# Substitutions in a minibinder against a Pseudoalteromonas transcriptional antiterminator

Target, the transcriptional antiterminator: MTKRISCDLHDYFEIVCMRQSNIRITIKDKITYQGKAVDLKTHRGVEWLEVQLTDGEIKRINIAEVITLSACDNNPASHNFDIKL

Starting binder: DLSIAELTRIAETAIEILASLKDKGETKSKAFRENVRIAIRAIREIRFMGAYKISKELKERLKKYIQYI

Modelled complex:
């Protein structure tokens, strides 16, 4: 069973973490988070994106729940993107 | 069904190709983007197999190339 996110789209989660990009994420309940992409971790077959919010707290987001991912970097603008998952 | 050792070799080879392409000024090439994706996917599989230290070490080596895409 499986999978839901294509390999090409999944690559963006890895890319933002390696760049430590400023990102905006919307999840299934229209909840939006914004912060710095810190890491992508795997626990028990589930991938968790760690986002450092502006208050310094780490939010862990199950990437299977993500509807949109946007990179909002200022340096350089070519790193910016908006994708719908 | 690749082993962690085989996946590591794949990721390391892709990173070596990235280094060579960067030295030639070819960071905007299709080959550069393809080898970044190869490395990303091998590193992800290593992480899924539980080899977190190896996956993290390879990811740190890949980071210097991610800025070009």
């Amino acid at each position: 069973m499986t999978k839901r996110i294509s390999c090409d789209l999944h690559d963006y989660f890895e890319i933002v973490c390696m760049r430590q990009s400023n990102i905006r994420i919307t999840i299934k309940d229209k909840i939006t988070y914004q912060g710095k992409a810190v890491d992508l971790k795997t626990h028990r077959g589930v991938e968790w994106l760690e986002v450092q919010l502006t208050d310094g707290e780490i939010k862990r987001i199950n990437i299977a729940e993500v509807i949109t991912l946007s990179a909002c970097d200022n340096n350089p603008a070519s790193h910016n993107f908006d994708i719908k998952l | 069904d690749l082993s962690i050792a085989e996946l590591t070799r794949i990721a390391e080879t892709a990173i070596e190709i990235l280094a060579s392409l960067k030295d030639k000024g070819e960071t905007k090439s299709k080959a550069f983007r393809e080898n970044v994706r190869i490395a990303i996917r091998a590193i992800r599989e290593i992480r899924f197999m539980g080899a977190y230290k190896i996956s993290k070490e390879l990811k740190e080596r890949l980071k210097k190339y991610i800025q070009y895409i």

All structures and effects on binding were computed predictions rather than measurements.

## Round 1: R37M/K63L

What R37M/K63L produced was weaker predicted binding. In the binder's second helix, Arg37 had formed salt bridges with target Asp8 and Asp11, whereas methionine only lay against Asp11 and Ile15. Leu63, in the third helix, still touched target Met18. Lost charge pairing was a plausible cause, although neither substitution was tested alone.

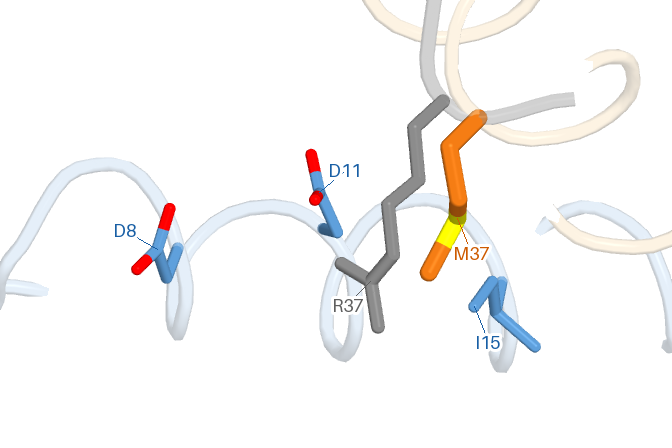
R37M beside target Asp8, Asp11 and Ile15, with the old side chain gray, the new one orange and target residues blue. In every panel, a dashed line is a polar contact in that particular model; only those that persist from model to model count as bonds in the text.

## Round 2: R44K

Upon R44K, the complex was predicted to form less readily. Arg44, in the binder's second helix, had hydrogen-bonded to target His10 and paired with Glu47. Lysine kept the charge but only grazed these residues, suggesting that arginine's reach and broad guanidinium group mattered.

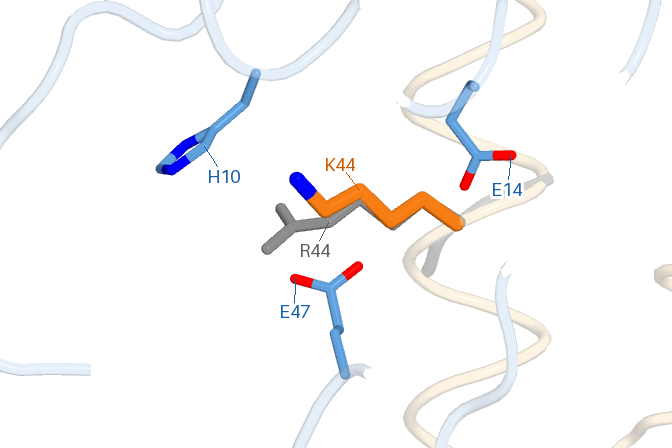
R44K with target His10, Glu14 and Glu47.

## Round 3: I40V/I69A

Introducing I40V/I69A greatly lowered predicted affinity. In the binder's second helix, the shorter Val40 retained target Asp11 and Glu14 but no longer reached Ile15 or Met18. At the binder's C-terminus, Ala69 also left Ile15 and exchanged a backbone hydrogen bond with target Arg19 for one with His79. Both truncations probably reduced hydrophobic burial.

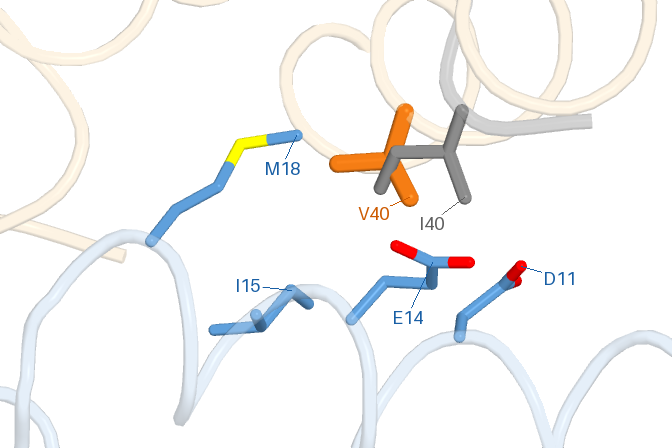
I40V with target Asp11, Glu14, Ile15 and Met18.

## Round 4: R44E

The bottom line on R44E was far poorer predicted binding. No reliable bound arrangement emerged. Reversing the charge presumably replaced the salt bridge to target Glu47 with repulsion.

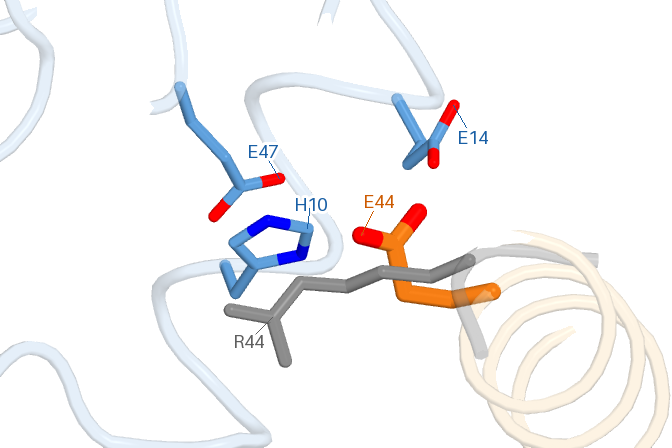
R44E with target His10, Glu14 and Glu47.

## Round 5: I40N/I66S

With I40N/I66S, predicted binding moved downward. Binder Asn40 kept only target Glu14. In the third helix, Ile66 had rested against target Ile15, Met18 and Arg19, but serine merely brushed Met18. Small polar side chains seemed ill suited to this largely hydrophobic patch, and new contacts elsewhere did not compensate.

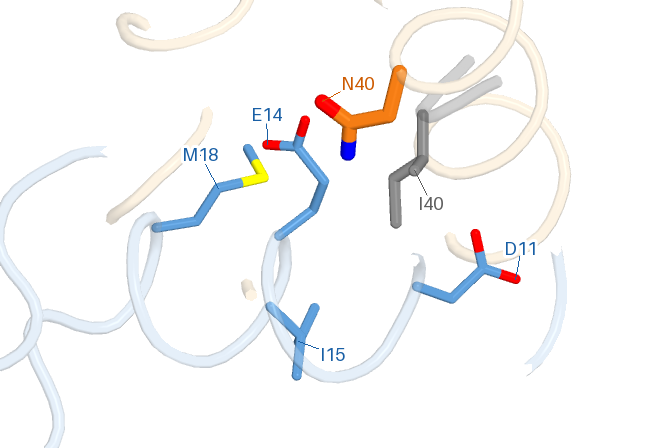
I40N with target Asp11, Glu14, Ile15 and Met18.

## Round 6: R47H/Q67Y

What R47H/Q67Y yielded was much weaker predicted binding. The binder could not be placed with confidence. Its second-helix Arg47 had formed salt bridges with target Glu14 and Glu47 and a hydrogen bond with Thr42, while third-helix Gln67 had met target His79. Short, mostly neutral histidine would struggle to replace that arginine, though the tyrosine may also have contributed.

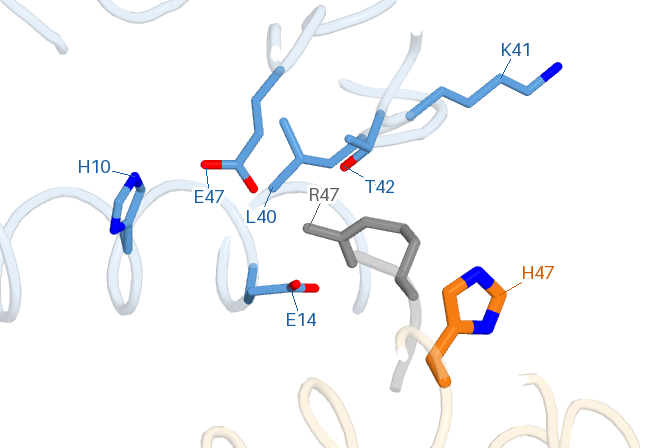
R47H with target His10, Glu14, Leu40, Lys41, Thr42 and Glu47.

## Round 7: F48L

Upon F48L, the complex was predicted to form more readily, and this design became the baseline. Phe48, in the binder's second helix, had covered target Thr42, Gly45 and Glu47. Leucine kept Thr42 and Glu47 and added nothing, so the contacts did not explain the gain. A smaller side chain may have fitted more easily against the target's strands.

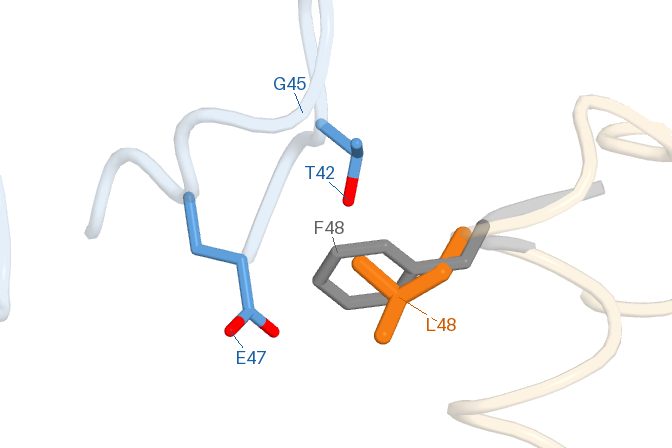
F48L with target Thr42, Gly45 and Glu47.

## Round 8: K59Y

Introducing K59Y lowered predicted affinity. Lys59, in the binder's third helix, had lain along target Met18 and formed a salt bridge with Asp39. Tyrosine stayed against Met18 and hydrogen-bonded to its backbone, but this apparently did not repay the lost charge pair.

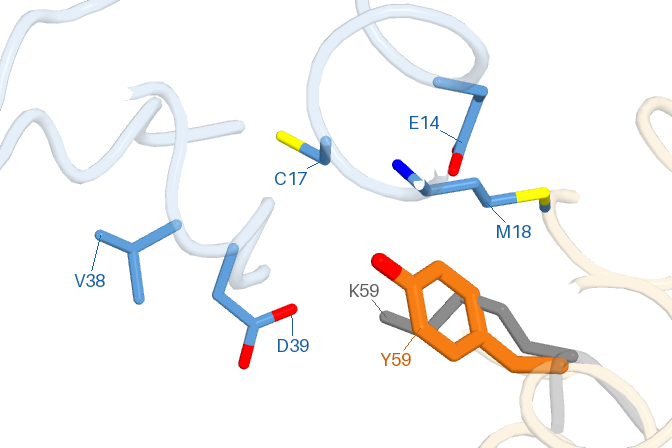
K59Y with target Glu14, Cys17, Met18, Val38 and Asp39.

## Round 9: I43Q/I66V

The net result of I43Q/I66V was improved predicted binding, and both substitutions joined F48L in the baseline. In the binder's second helix, Ile43 had made no lasting target contact, whereas glutamine's amide hydrogen-bonded to target Glu14. Val66 preserved isoleucine's contacts with target Ile15, Met18 and Arg19. The new bond offered a possible explanation, but the two effects were not separated.

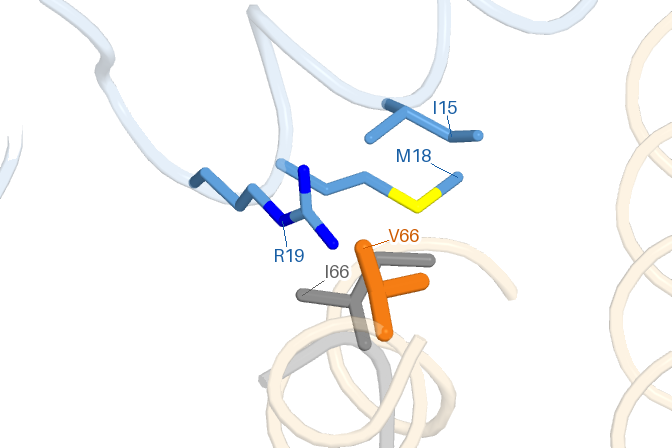
I66V with target Ile15, Met18 and Arg19.

## Round 10: D23N/K24A

For D23N/K24A, predicted binding showed no clear movement, and the baseline was retained. Both positions lay in the binder's first helix, without steady target contact before or after, which probably explained the tolerance. Binder Arg37 lost its salt bridge to target Asp11 at no evident cost.

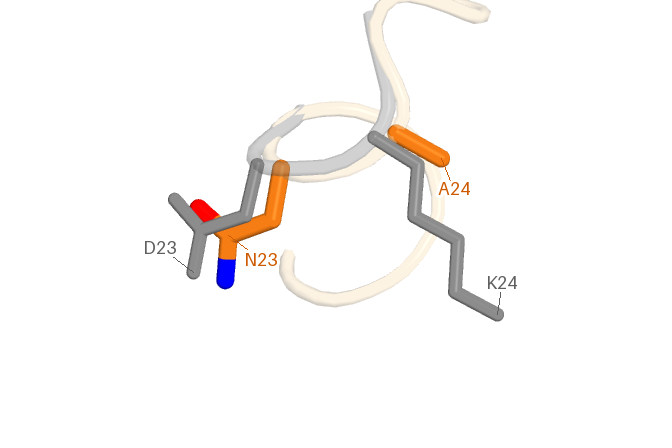
D23N/K24A, with no target residue near enough to be drawn.

## Round 11: R44V/Q67R

What R44V/Q67R gave was far weaker predicted binding. Binder Val44 touched target His10 and Glu14 but could supply neither arginine's hydrogen bond nor its salt bridge. Binder Arg67 kept the backbone hydrogen bond to target His79, making position 44 the likelier, though unproven, source of the loss.

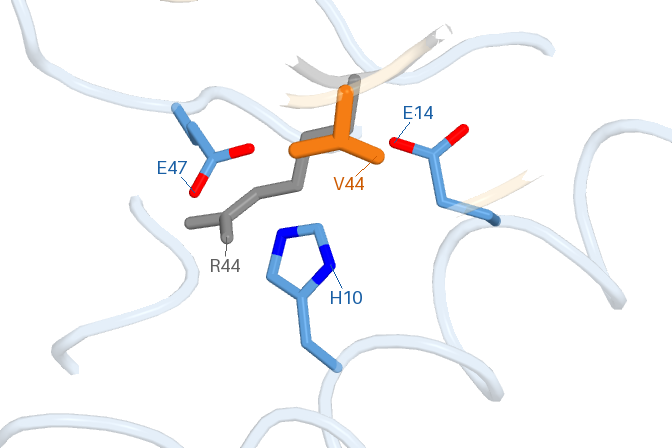
R44V with target His10, Glu14 and Glu47.

## Round 12: R44Y

Upon R44Y, the complex was expected to form less readily. The binder's tyrosine lay against target His10 and hydrogen-bonded to Glu47, but the salt bridge and the hydrogen bond to His10 were gone. Neighboring binder residues also lost contacts. A neutral ring appeared to be only a partial replacement for arginine.

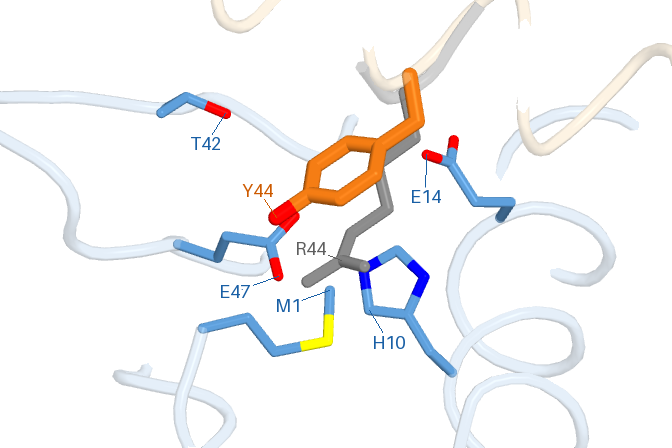
R44Y with target Met1, His10, Glu14, Thr42 and Glu47.

## Round 13: R41K/R44K

Introducing R41K/R44K sharply lowered predicted affinity, although both charges were conserved. In the binder's second helix, Lys41 kept the salt bridges to target Asp8 and Asp11 but lost Cys7. Binder Lys44 paired with target Glu47 this time, yet abandoned His10. Together with round 2, this suggested that charge alone was insufficient at position 44.

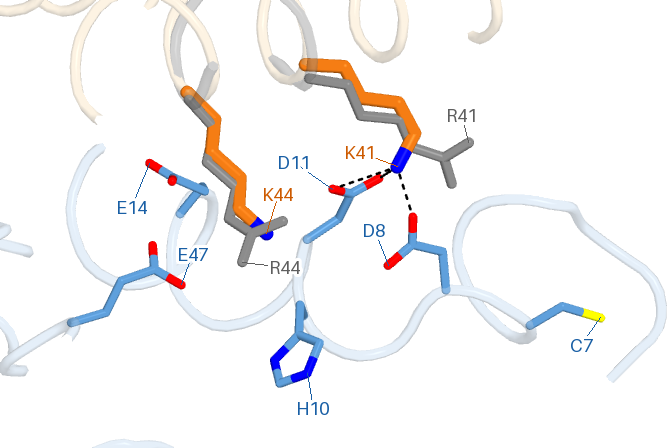
R41K/R44K with target Cys7, Asp8, His10, Asp11, Glu14 and Glu47.

## Round 14: I40R

I40R came down to far poorer predicted binding. The modelled complex had no dependable geometry. Binder Ile40 had nestled against target Glu14, Ile15 and Met18, and a long, charged side chain was probably hard to accommodate there, despite the acidic residues nearby.

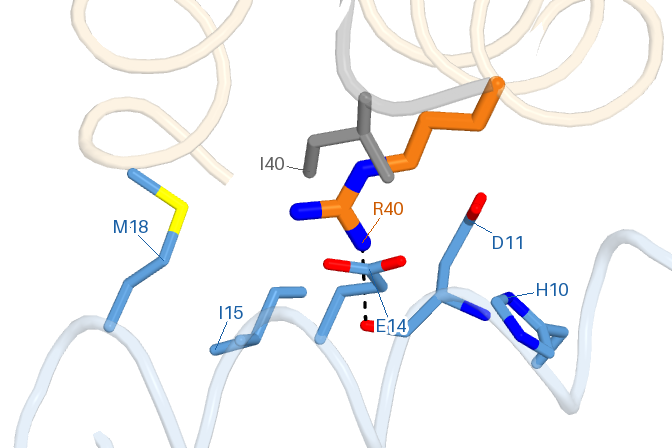
I40R with target His10, Asp11, Glu14, Ile15 and Met18.

## Round 15: Q67E

With Q67E, predicted binding stayed about level, and the baseline stood. Binder Glu67 preserved glutamine's backbone hydrogen bond with target His79. Such a bond need not depend much on the side chain, which may explain why the added charge was tolerated.

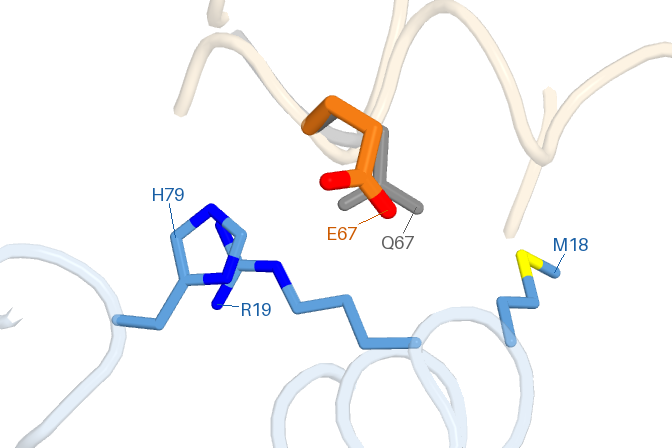
Q67E with target Met18, Arg19 and His79.

## Round 16: R37K/L48S

What R37K/L48S produced was essentially unaltered predicted binding, so neither substitution was kept. Binder Lys37 formed a salt bridge with target Asp8 in place of arginine's with Asp11. Binder Ser48 gave up leucine's contact with target Glu47 and only skimmed Thr42. Position 37 thus seemed to accept either cation, and position 48 to need little bulk.

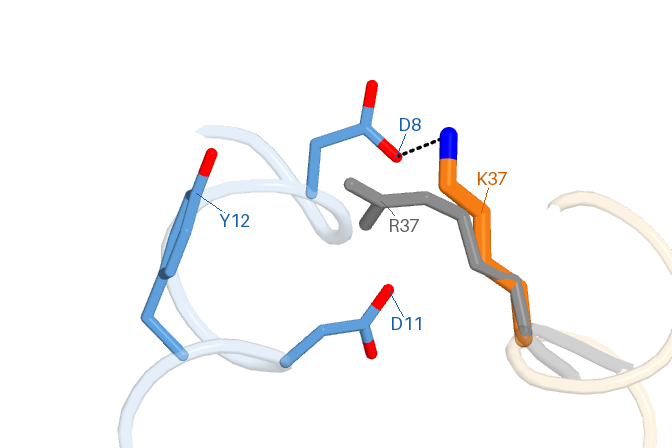
R37K with target Asp8, Asp11 and Tyr12.

## Round 17: Q43N/I69E

Upon Q43N/I69E, the complex was predicted to form much less readily. Binder Asn43, one methylene shorter than glutamine, lost the hydrogen bond to target Glu14. Binder Glu69 lost the backbone hydrogen bond with target Arg19 and gained no salt bridge in return. Either change could have been responsible.

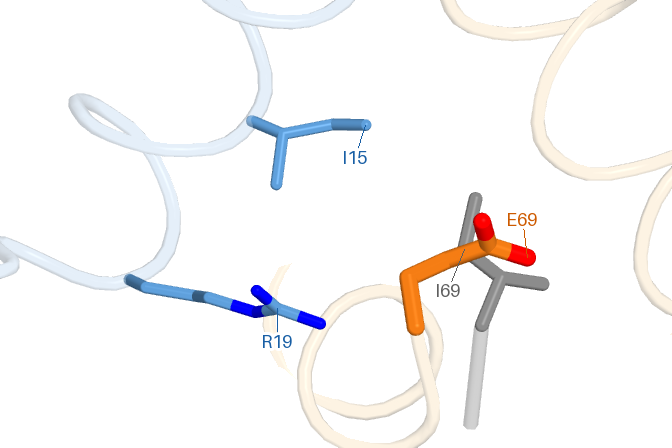
I69E with target Ile15 and Arg19.

## Round 18: I40H/Y52H

Introducing I40H/Y52H greatly reduced predicted affinity. No trustworthy placement of the binder was found. Its third-helix Tyr52 had hardly reached target Thr42, whereas Ile40 had been seated against Glu14, Ile15 and Met18. A polar ring at position 40 was therefore the more plausible cause, in keeping with round 14.

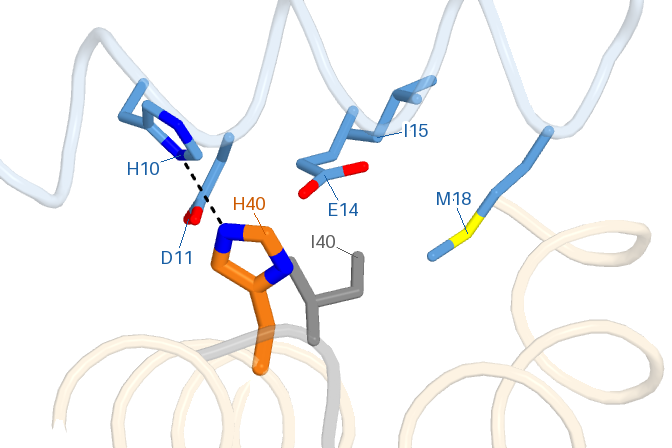
I40H with target His10, Asp11, Glu14, Ile15 and Met18.

## Round 19: R41P/L62V

The upshot of R41P/L62V was little change in predicted binding, and the baseline remained. Binder Pro41 forfeited the salt bridges to target Asp8 and Asp11, while third-helix Val62 still touched target Met18. Binder Ile40 gained contact with Asp11, but the contacts did not fully explain this tolerance, especially as proline usually strains a helix.

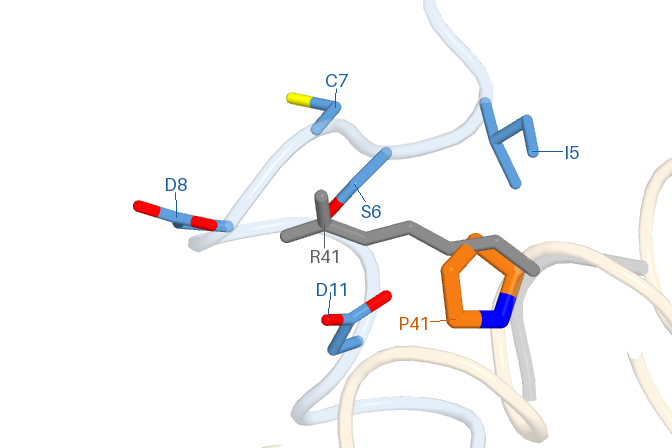
R41P with target Ile5, Ser6, Cys7, Asp8 and Asp11.

## What the target favored

The best design was the baseline from round 9, carrying I43Q/F48L/I66V. It was predicted to bind far better than the starting binder, with a confidently modelled interface.

Final binder: DLSIAELTRIAETAIEILASLKDKGETKSKAFRENVRIAIRAQREIRLMGAYKISKELKERLKKYVQYI

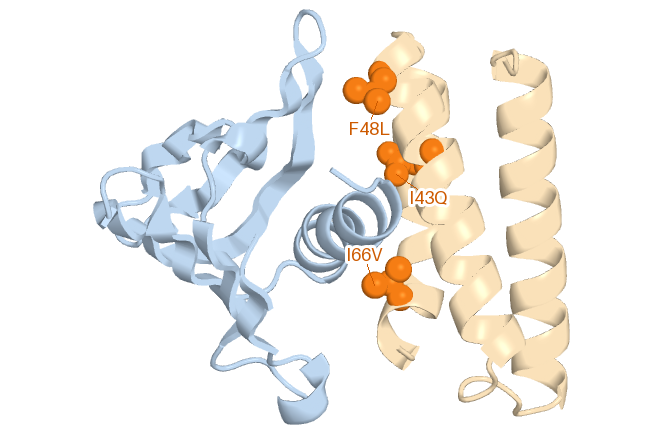
The final complex, with the target pale blue, the binder pale orange and side chains that differ from the start shown as orange spheres.

The predictions favored a hydrophobic core bordered by positive charges. The core centered on target Ile15 and Met18, met by isoleucine at binder position 40 and valine or isoleucine at 66, with binder Leu62 and Lys63 also against Met18. Every design that replaced Ile40 fared worse.

Among the charges, the clearest preference was for binder Arg44, which joined target His10 and Glu47. Binder Arg47, facing target Glu14 and Glu47, and Lys59, facing Asp39, also appeared worth keeping, as did a cation at 37 near target Asp8 and Asp11. With evidence only from paired substitutions, the predictions also favored binder Gln43 reaching target Glu14, and Ile69 beside target Arg19. Leucine was preferred to phenylalanine at binder position 48, while positions 23, 24, 41, 62 and 67 tolerated at least some change.

The predictions argued against small polar or charged side chains replacing the core isoleucines, against any replacement tried for Arg44, even lysine, and against trading the salt bridge of Lys59 for a neutral hydrogen bond.